# Fitting a nanobody to an HNH endonuclease

The surface covered by this nanobody lies near the start of the HNH endonuclease sequence, where a loop runs between two helical stretches. Charged and aromatic side chains occur in the helices, while the loop includes glycines and both acidic and basic residues. All structures and binding effects described here are computed, and none is measured.

Target sequence: MKKEDRLKIYRKYDGHCAYCGKSIEYKDMQVDHLVPKNRGCYSRWSDKEGKFVVSHGDDSMENYMPSCRSCNLRKRDMSLEQFRSEITRQAKGLLNGKASFQVKMSLAYGLIEEHFDRQIEFYFEKFK

Starting nanobody: QVQLQESGGGLVQSGGSLRLSCAASRNIYSIPRRGWYRQAPGNQRELVASITAAERTNYVDSVKGRFTISRDIAENTVYLQMNSLNPEDTAVYYCKGETVYYGIRYSYWGKGTQVTVSS

Numbering is sequential along each chain and follows no antibody scheme. Each design mutates the baseline, the best nanobody so far. The first baseline is the starting sequence, which the model cannot place on the target with confidence.

## Design 1

The first mutation is tyrosine 102 to glutamate, in the nanobody's CDR3, where the tyrosine has no reliable contacts. By the model, the mutant is less likely to bind. Its placement is also uncertain, so contacts cannot explain the loss.

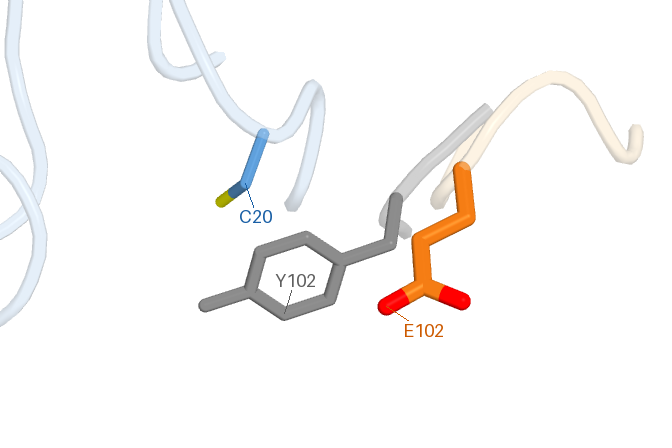
Tyrosine 102 to glutamate in superimposed designs near target Cys20, with the old side chain gray, the new one orange and target residues blue. These views use one predicted model apiece and draw its polar contacts as dashes; only those that persist from model to model count as bonds in the text.

## Design 2

In CDR1, changing proline 32 to leucine frees the backbone at a residue with no established partners. The modelled interaction gets weaker. Proline's rigidity may help shape the loop, but neither structure is dependable enough to tell.

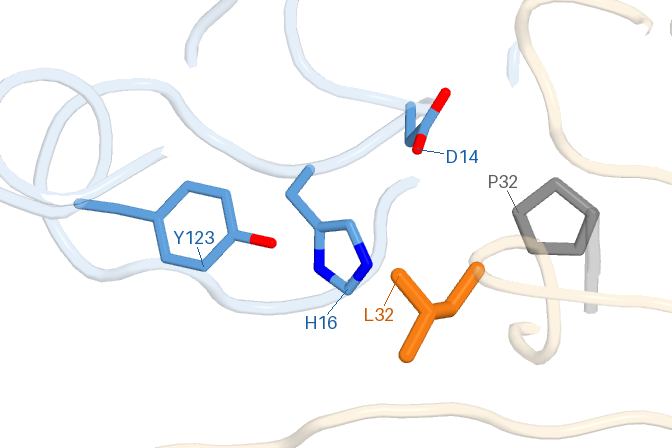
Proline 32 to leucine in superimposed designs, with target Asp14, His16 and Tyr123.

## Design 3

Mutating tyrosine 102 to asparagine replaces the ring, whose contacts are unknown, with a small neutral amide. Predicted binding weakens, and the placement stays unresolved. Glutamate's charge is therefore probably not the whole explanation for Design 1.

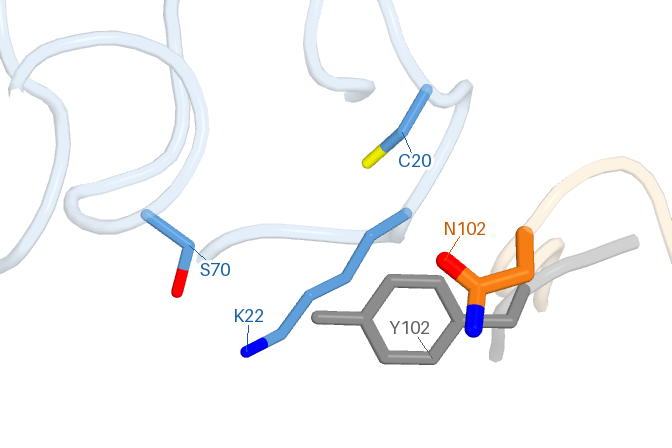
Tyrosine 102 to asparagine, with target Cys20, Lys22 and Ser70.

## Design 4

The mutation threonine 52 to arginine puts a long, positive side chain in CDR2, where no contact can yet be assigned. Binding becomes less likely in the model. No trustworthy complex emerges to show why.

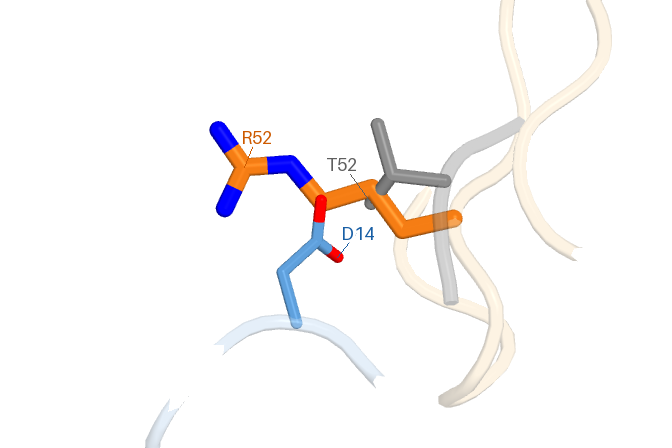
Threonine 52 to arginine, with target Asp14.

## Design 5

Next door, alanine 53 to valine enlarges another residue without known partners. The computed interaction is weaker. With the nanobody's position still in doubt, the cause is unclear.

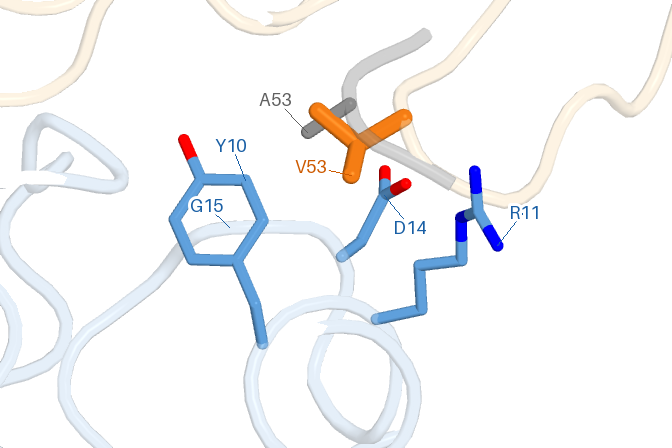
Alanine 53 to valine, with target Tyr10, Arg11, Asp14 and Gly15.

## Design 6

Changing serine 30 to glycine removes a CDR1 side chain whose contacts are undefined. The model finds this design more likely to bind, and it becomes the baseline. The nanobody now has a credible placement, with Gly30 grazing target Ser23, Ile24 and Glu25. Glycine's small size and flexibility probably let CDR1 settle against the target loop.

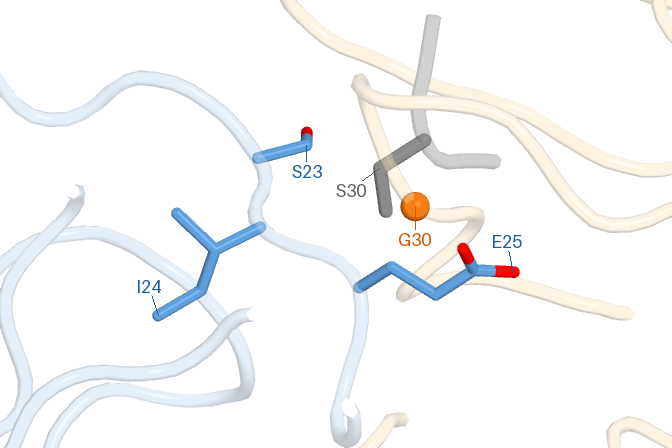
Serine 30 to glycine, with target Ser23, Ile24 and Glu25.

## Design 7

The mutation threonine 52 to valine alters a residue that now hydrogen-bonds to target Asp14. The modelled interaction gets much weaker, and the nanobody loses its defined position. Valine has nearly the shape of threonine but carries a methyl in place of the hydroxyl, which points to that hydrogen bond as important.

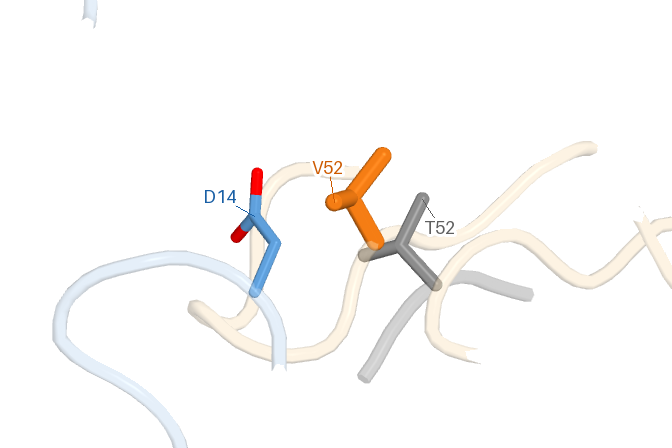
Threonine 52 to valine, with target Asp14.

## Design 8

Mutating glycine 30 to phenylalanine adds a ring where the nanobody skims target Ser23, Ile24 and Glu25. By the model, binding is far less likely. No reliable placement survives. Since glycine also outperforms serine, this position appears to have little room for a side chain.

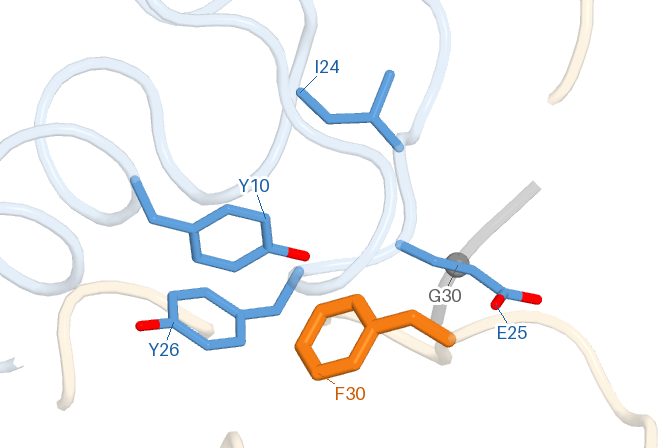
Glycine 30 to phenylalanine, with target Tyr10, Ile24, Glu25 and Tyr26.

## Design 9

In CDR3, valine 100 to asparagine changes a residue whose main chain hydrogen-bonds to target Ser23, including a bond between the two backbones. The predicted interaction gets much stronger, making this the new baseline.

Asn100 keeps those bonds and adds one from its side chain to the backbone of target Gly21. CDR1 gains main-chain hydrogen bonds too: Ile28 to target Lys22, and Tyr29 and Gly30 to target Ser23. A compact amide seems to suit the exposed polar backbone here, helping both nanobody loops seat together.

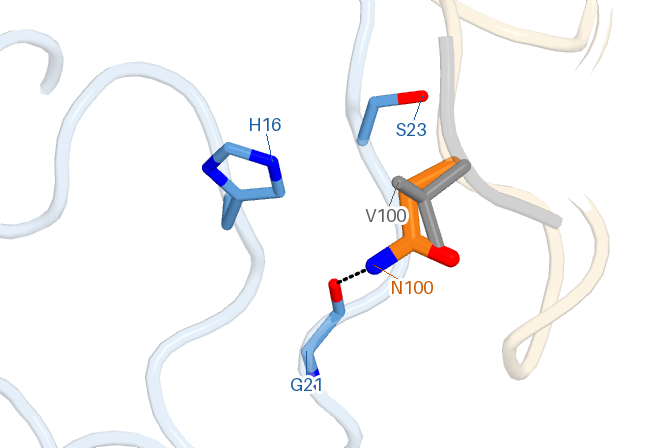
Valine 100 to asparagine, with target His16, Gly21 and Ser23.

## Design 10

Changing tyrosine 102 to aspartate replaces a ring that lies against target Cys20 and Lys22. The model rates the mutant much less likely to bind and can no longer position it reliably. Although an acid could in principle pair with the lysine, the ring's broad packing surface seems to matter more.

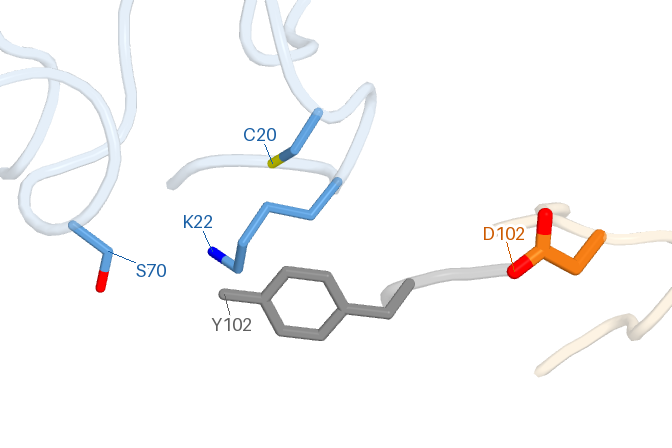
Tyrosine 102 to aspartate in superimposed designs, with target Cys20, Lys22 and Ser70.

## Design 11

The mutation threonine 52 to proline removes the hydroxyl that bonds to target Asp14. The modelled interaction weakens. Pro52 only brushes Asp14, although nanobody Arg33 gains a salt bridge to it and Glu55 packs against target Arg11. In CDR1, Arg26 loses its packing and salt bridge with target Glu25, and Tyr29 its bond to target Ser23. The new contacts apparently cannot compensate.

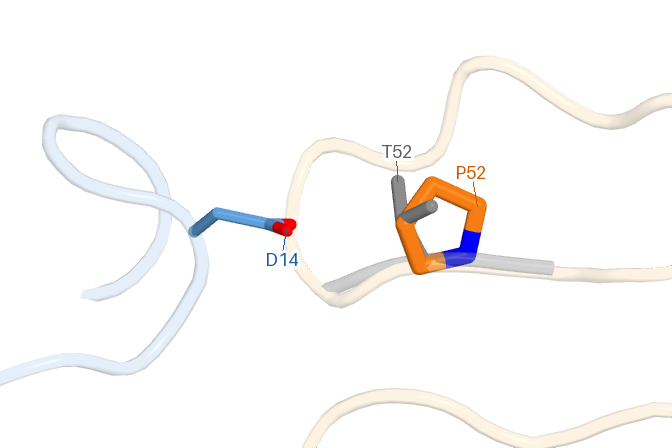
Threonine 52 to proline, with target Asp14.

## Design 12

Mutating tyrosine 29 to phenylalanine trims the hydroxyl from a CDR1 residue whose backbone bonds to target Ser23. Predicted binding is essentially unchanged, so the baseline stays. The backbone bond persists, suggesting that the hydroxyl contributes little. Nanobody Asn100 trades its bond to target Gly21 for packing against His16, while Pro32 leaves target Gly15.

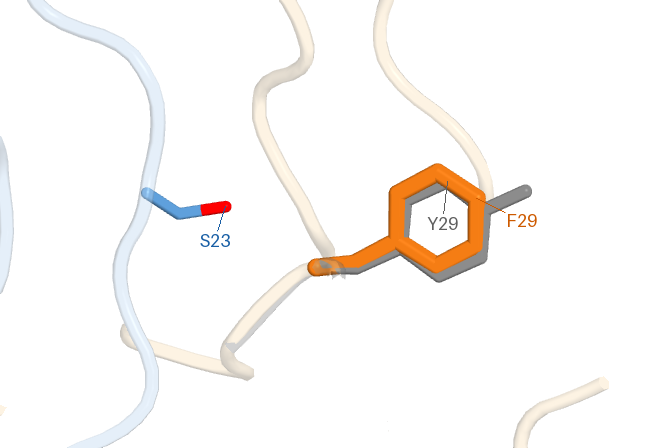
Tyrosine 29 to phenylalanine, with target Ser23.

## Design 13

The change of tyrosine 102 to asparagine returns, this time with the ring resting on target Cys20 and Lys22. The computed interaction gets far weaker. Asn102 makes no lasting contact, and CDR1 loses the Ile28 and Gly30 hydrogen bonds along with Pro32's packing. Every replacement for this tyrosine fares worse, suggesting that the ring steadies the wider interface.

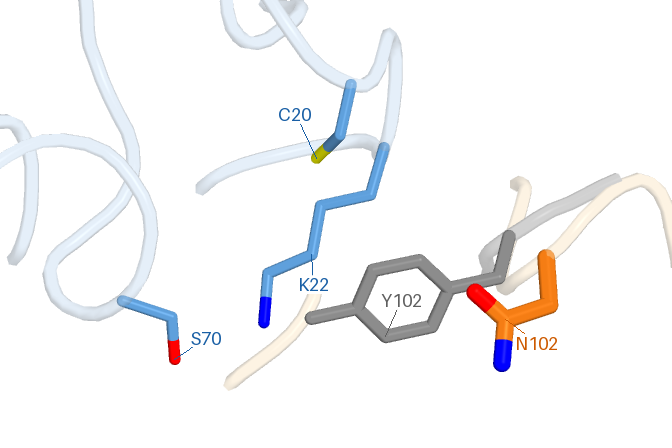
Tyrosine 102 to asparagine, with target Cys20, Lys22 and Ser70.

## Design 14

The mutation asparagine 100 to lysine lengthens and charges a residue bonded to target Gly21 and Ser23. By the model, the nanobody is less likely to bind. The Ser23 bonds remain, but the Gly21 bond goes, as do Arg26's salt bridge to target Glu25 and the backbone bonds of Ile28 and Tyr29. Lysine may be too long for CDR1 to seat alongside it.

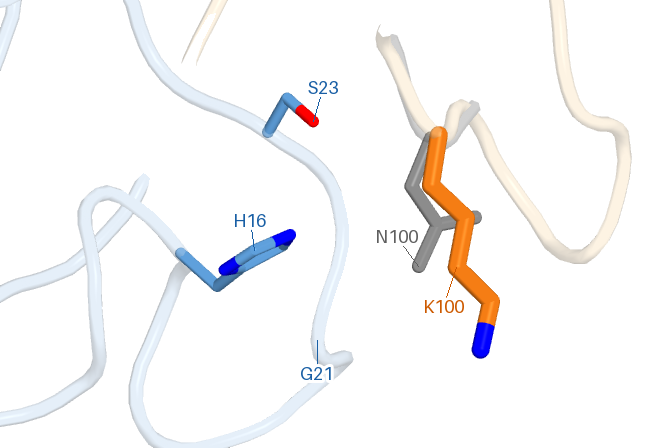
Asparagine 100 to lysine, with target His16, Gly21 and Ser23.

## Design 15

Changing asparagine 100 to leucine puts a similarly sized nonpolar group in place of the amide that reaches target Gly21. The modelled interaction gets weaker. Leu100 packs against target His16 and holds Ser23, but the Gly21 bond and all three CDR1 bonds gained in Design 9 disappear. Size alone seems insufficient.

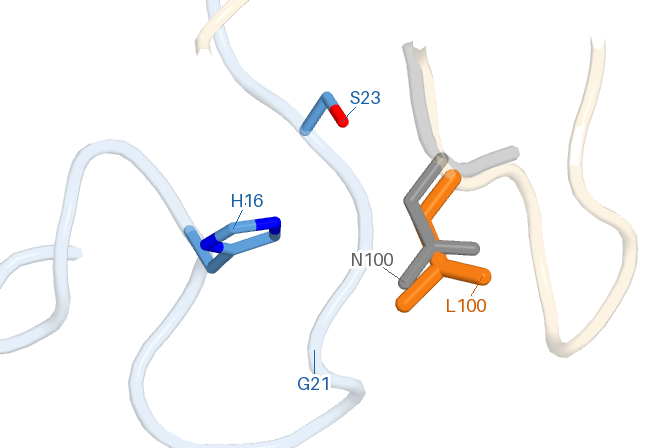
Asparagine 100 to leucine, with target His16, Gly21 and Ser23.

## Design 16

Mutating asparagine 100 to serine shortens the side chain bonded to target Gly21 while keeping it polar. Binding is predicted to be less likely. Ser100 retains only the Ser23 bonds, and CDR1 loses Arg26's salt bridge to target Glu25 and Ile28's bond to target Lys22. Asparagine's advantage probably combines polarity with the right reach.

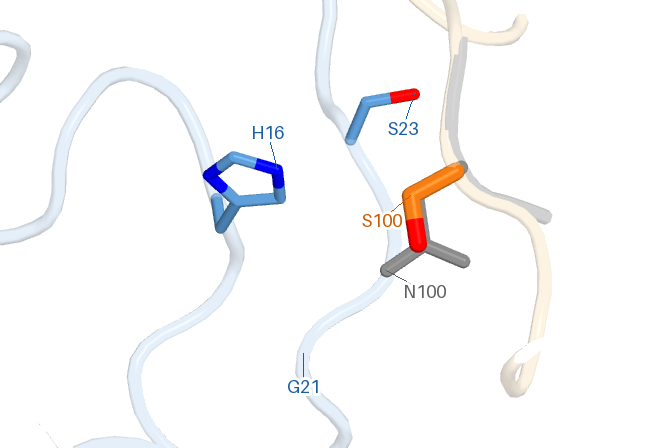
Asparagine 100 to serine, with target His16, Gly21 and Ser23.

## Design 17

In CDR1, asparagine 27 to serine alters a residue that hydrogen-bonds to target Glu25 through both backbone and side chain. The model sees about the same chance of binding, and the baseline is retained. Ser27 makes both bonds, so either small donor seems adequate. Nanobody Arg26 loses its salt bridge and Asn76 its hydrogen bond to Glu25, and Pro32 leaves target Gly15, while Asn100 gains packing on target His16.

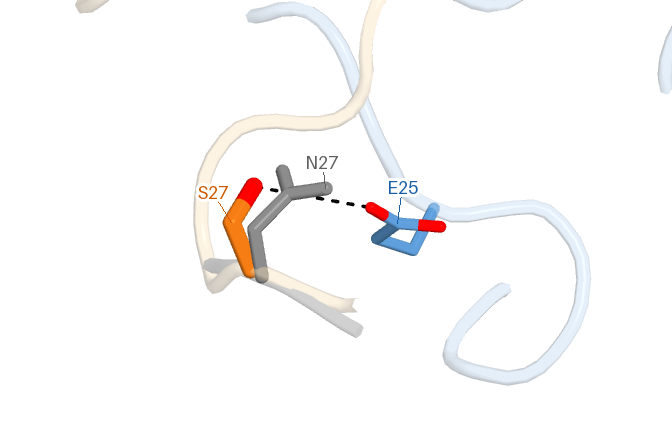
Asparagine 27 to serine, with target Glu25.

## Design 18

The mutation isoleucine 28 to lysine adds charge at a CDR1 residue whose backbone bonds to target Lys22. The modelled interaction gets stronger, and the mutation is kept. Lys28 makes only slight contact with Lys22. Nanobody Asn100 exchanges its Gly21 bond for packing against target His16, and Pro32 leaves target Gly15. These contacts do not explain the gain, though they suggest that the Gly21 bond is dispensable.

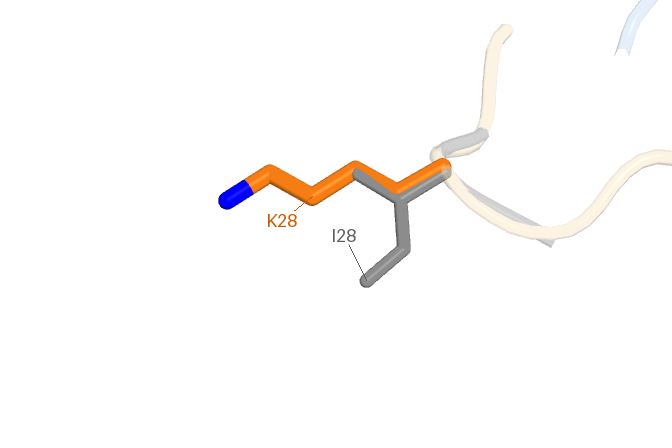
Isoleucine 28 to lysine, with no target residue near enough to be drawn.

## What this target wants from a binder

Design 18 is the best overall, combining serine 30 to glycine, valine 100 to asparagine and isoleucine 28 to lysine. By the model it is far more likely to bind than the starting nanobody, though its interface is predicted with only moderate confidence.

Final nanobody: QVQLQESGGGLVQSGGSLRLSCAASRNKYGIPRRGWYRQAPGNQRELVASITAAERTNYVDSVKGRFTISRDIAENTVYLQMNSLNPEDTAVYYCKGETNYYGIRYSYWGKGTQVTVSS

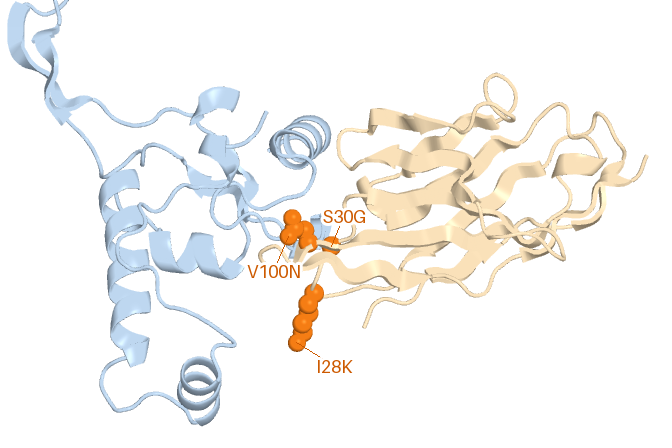
The whole final complex, with the target pale blue, the nanobody pale orange and side chains that differ from the start as orange spheres.

The predictions favor a close backbone fit around target Ser23, which bonds to the main chain of nanobody residues 29, 30 and 100. They prefer glycine at 30, a compact amide at 100, and tyrosine at 102 to cover target Cys20 and Lys22. Lysine outperforms isoleucine at 28 for unclear reasons, while 27 tolerates serine and 29 phenylalanine.

Charged target residues flank this center and meet polar partners. Target Asp14 engages the nanobody's Thr52 hydroxyl, the backbone of Ala53 and Ala54, and Arg56. Nanobody Arg26 forms salt bridges with target Glu25 and Asp28, and Glu55 with target Arg11. Framework Ile73 packs against target Leu7, Tyr10, Arg11 and Tyr26. The roles of Arg26, Glu55, Arg56 and Ile73 are untested by mutation.

The predictions most strongly disfavor bulk at 30, valine in place of threonine at 52, and small polar or acidic replacements for the ring at 102. At 100, they also weigh against nonpolar side chains and polar ones longer or shorter than asparagine.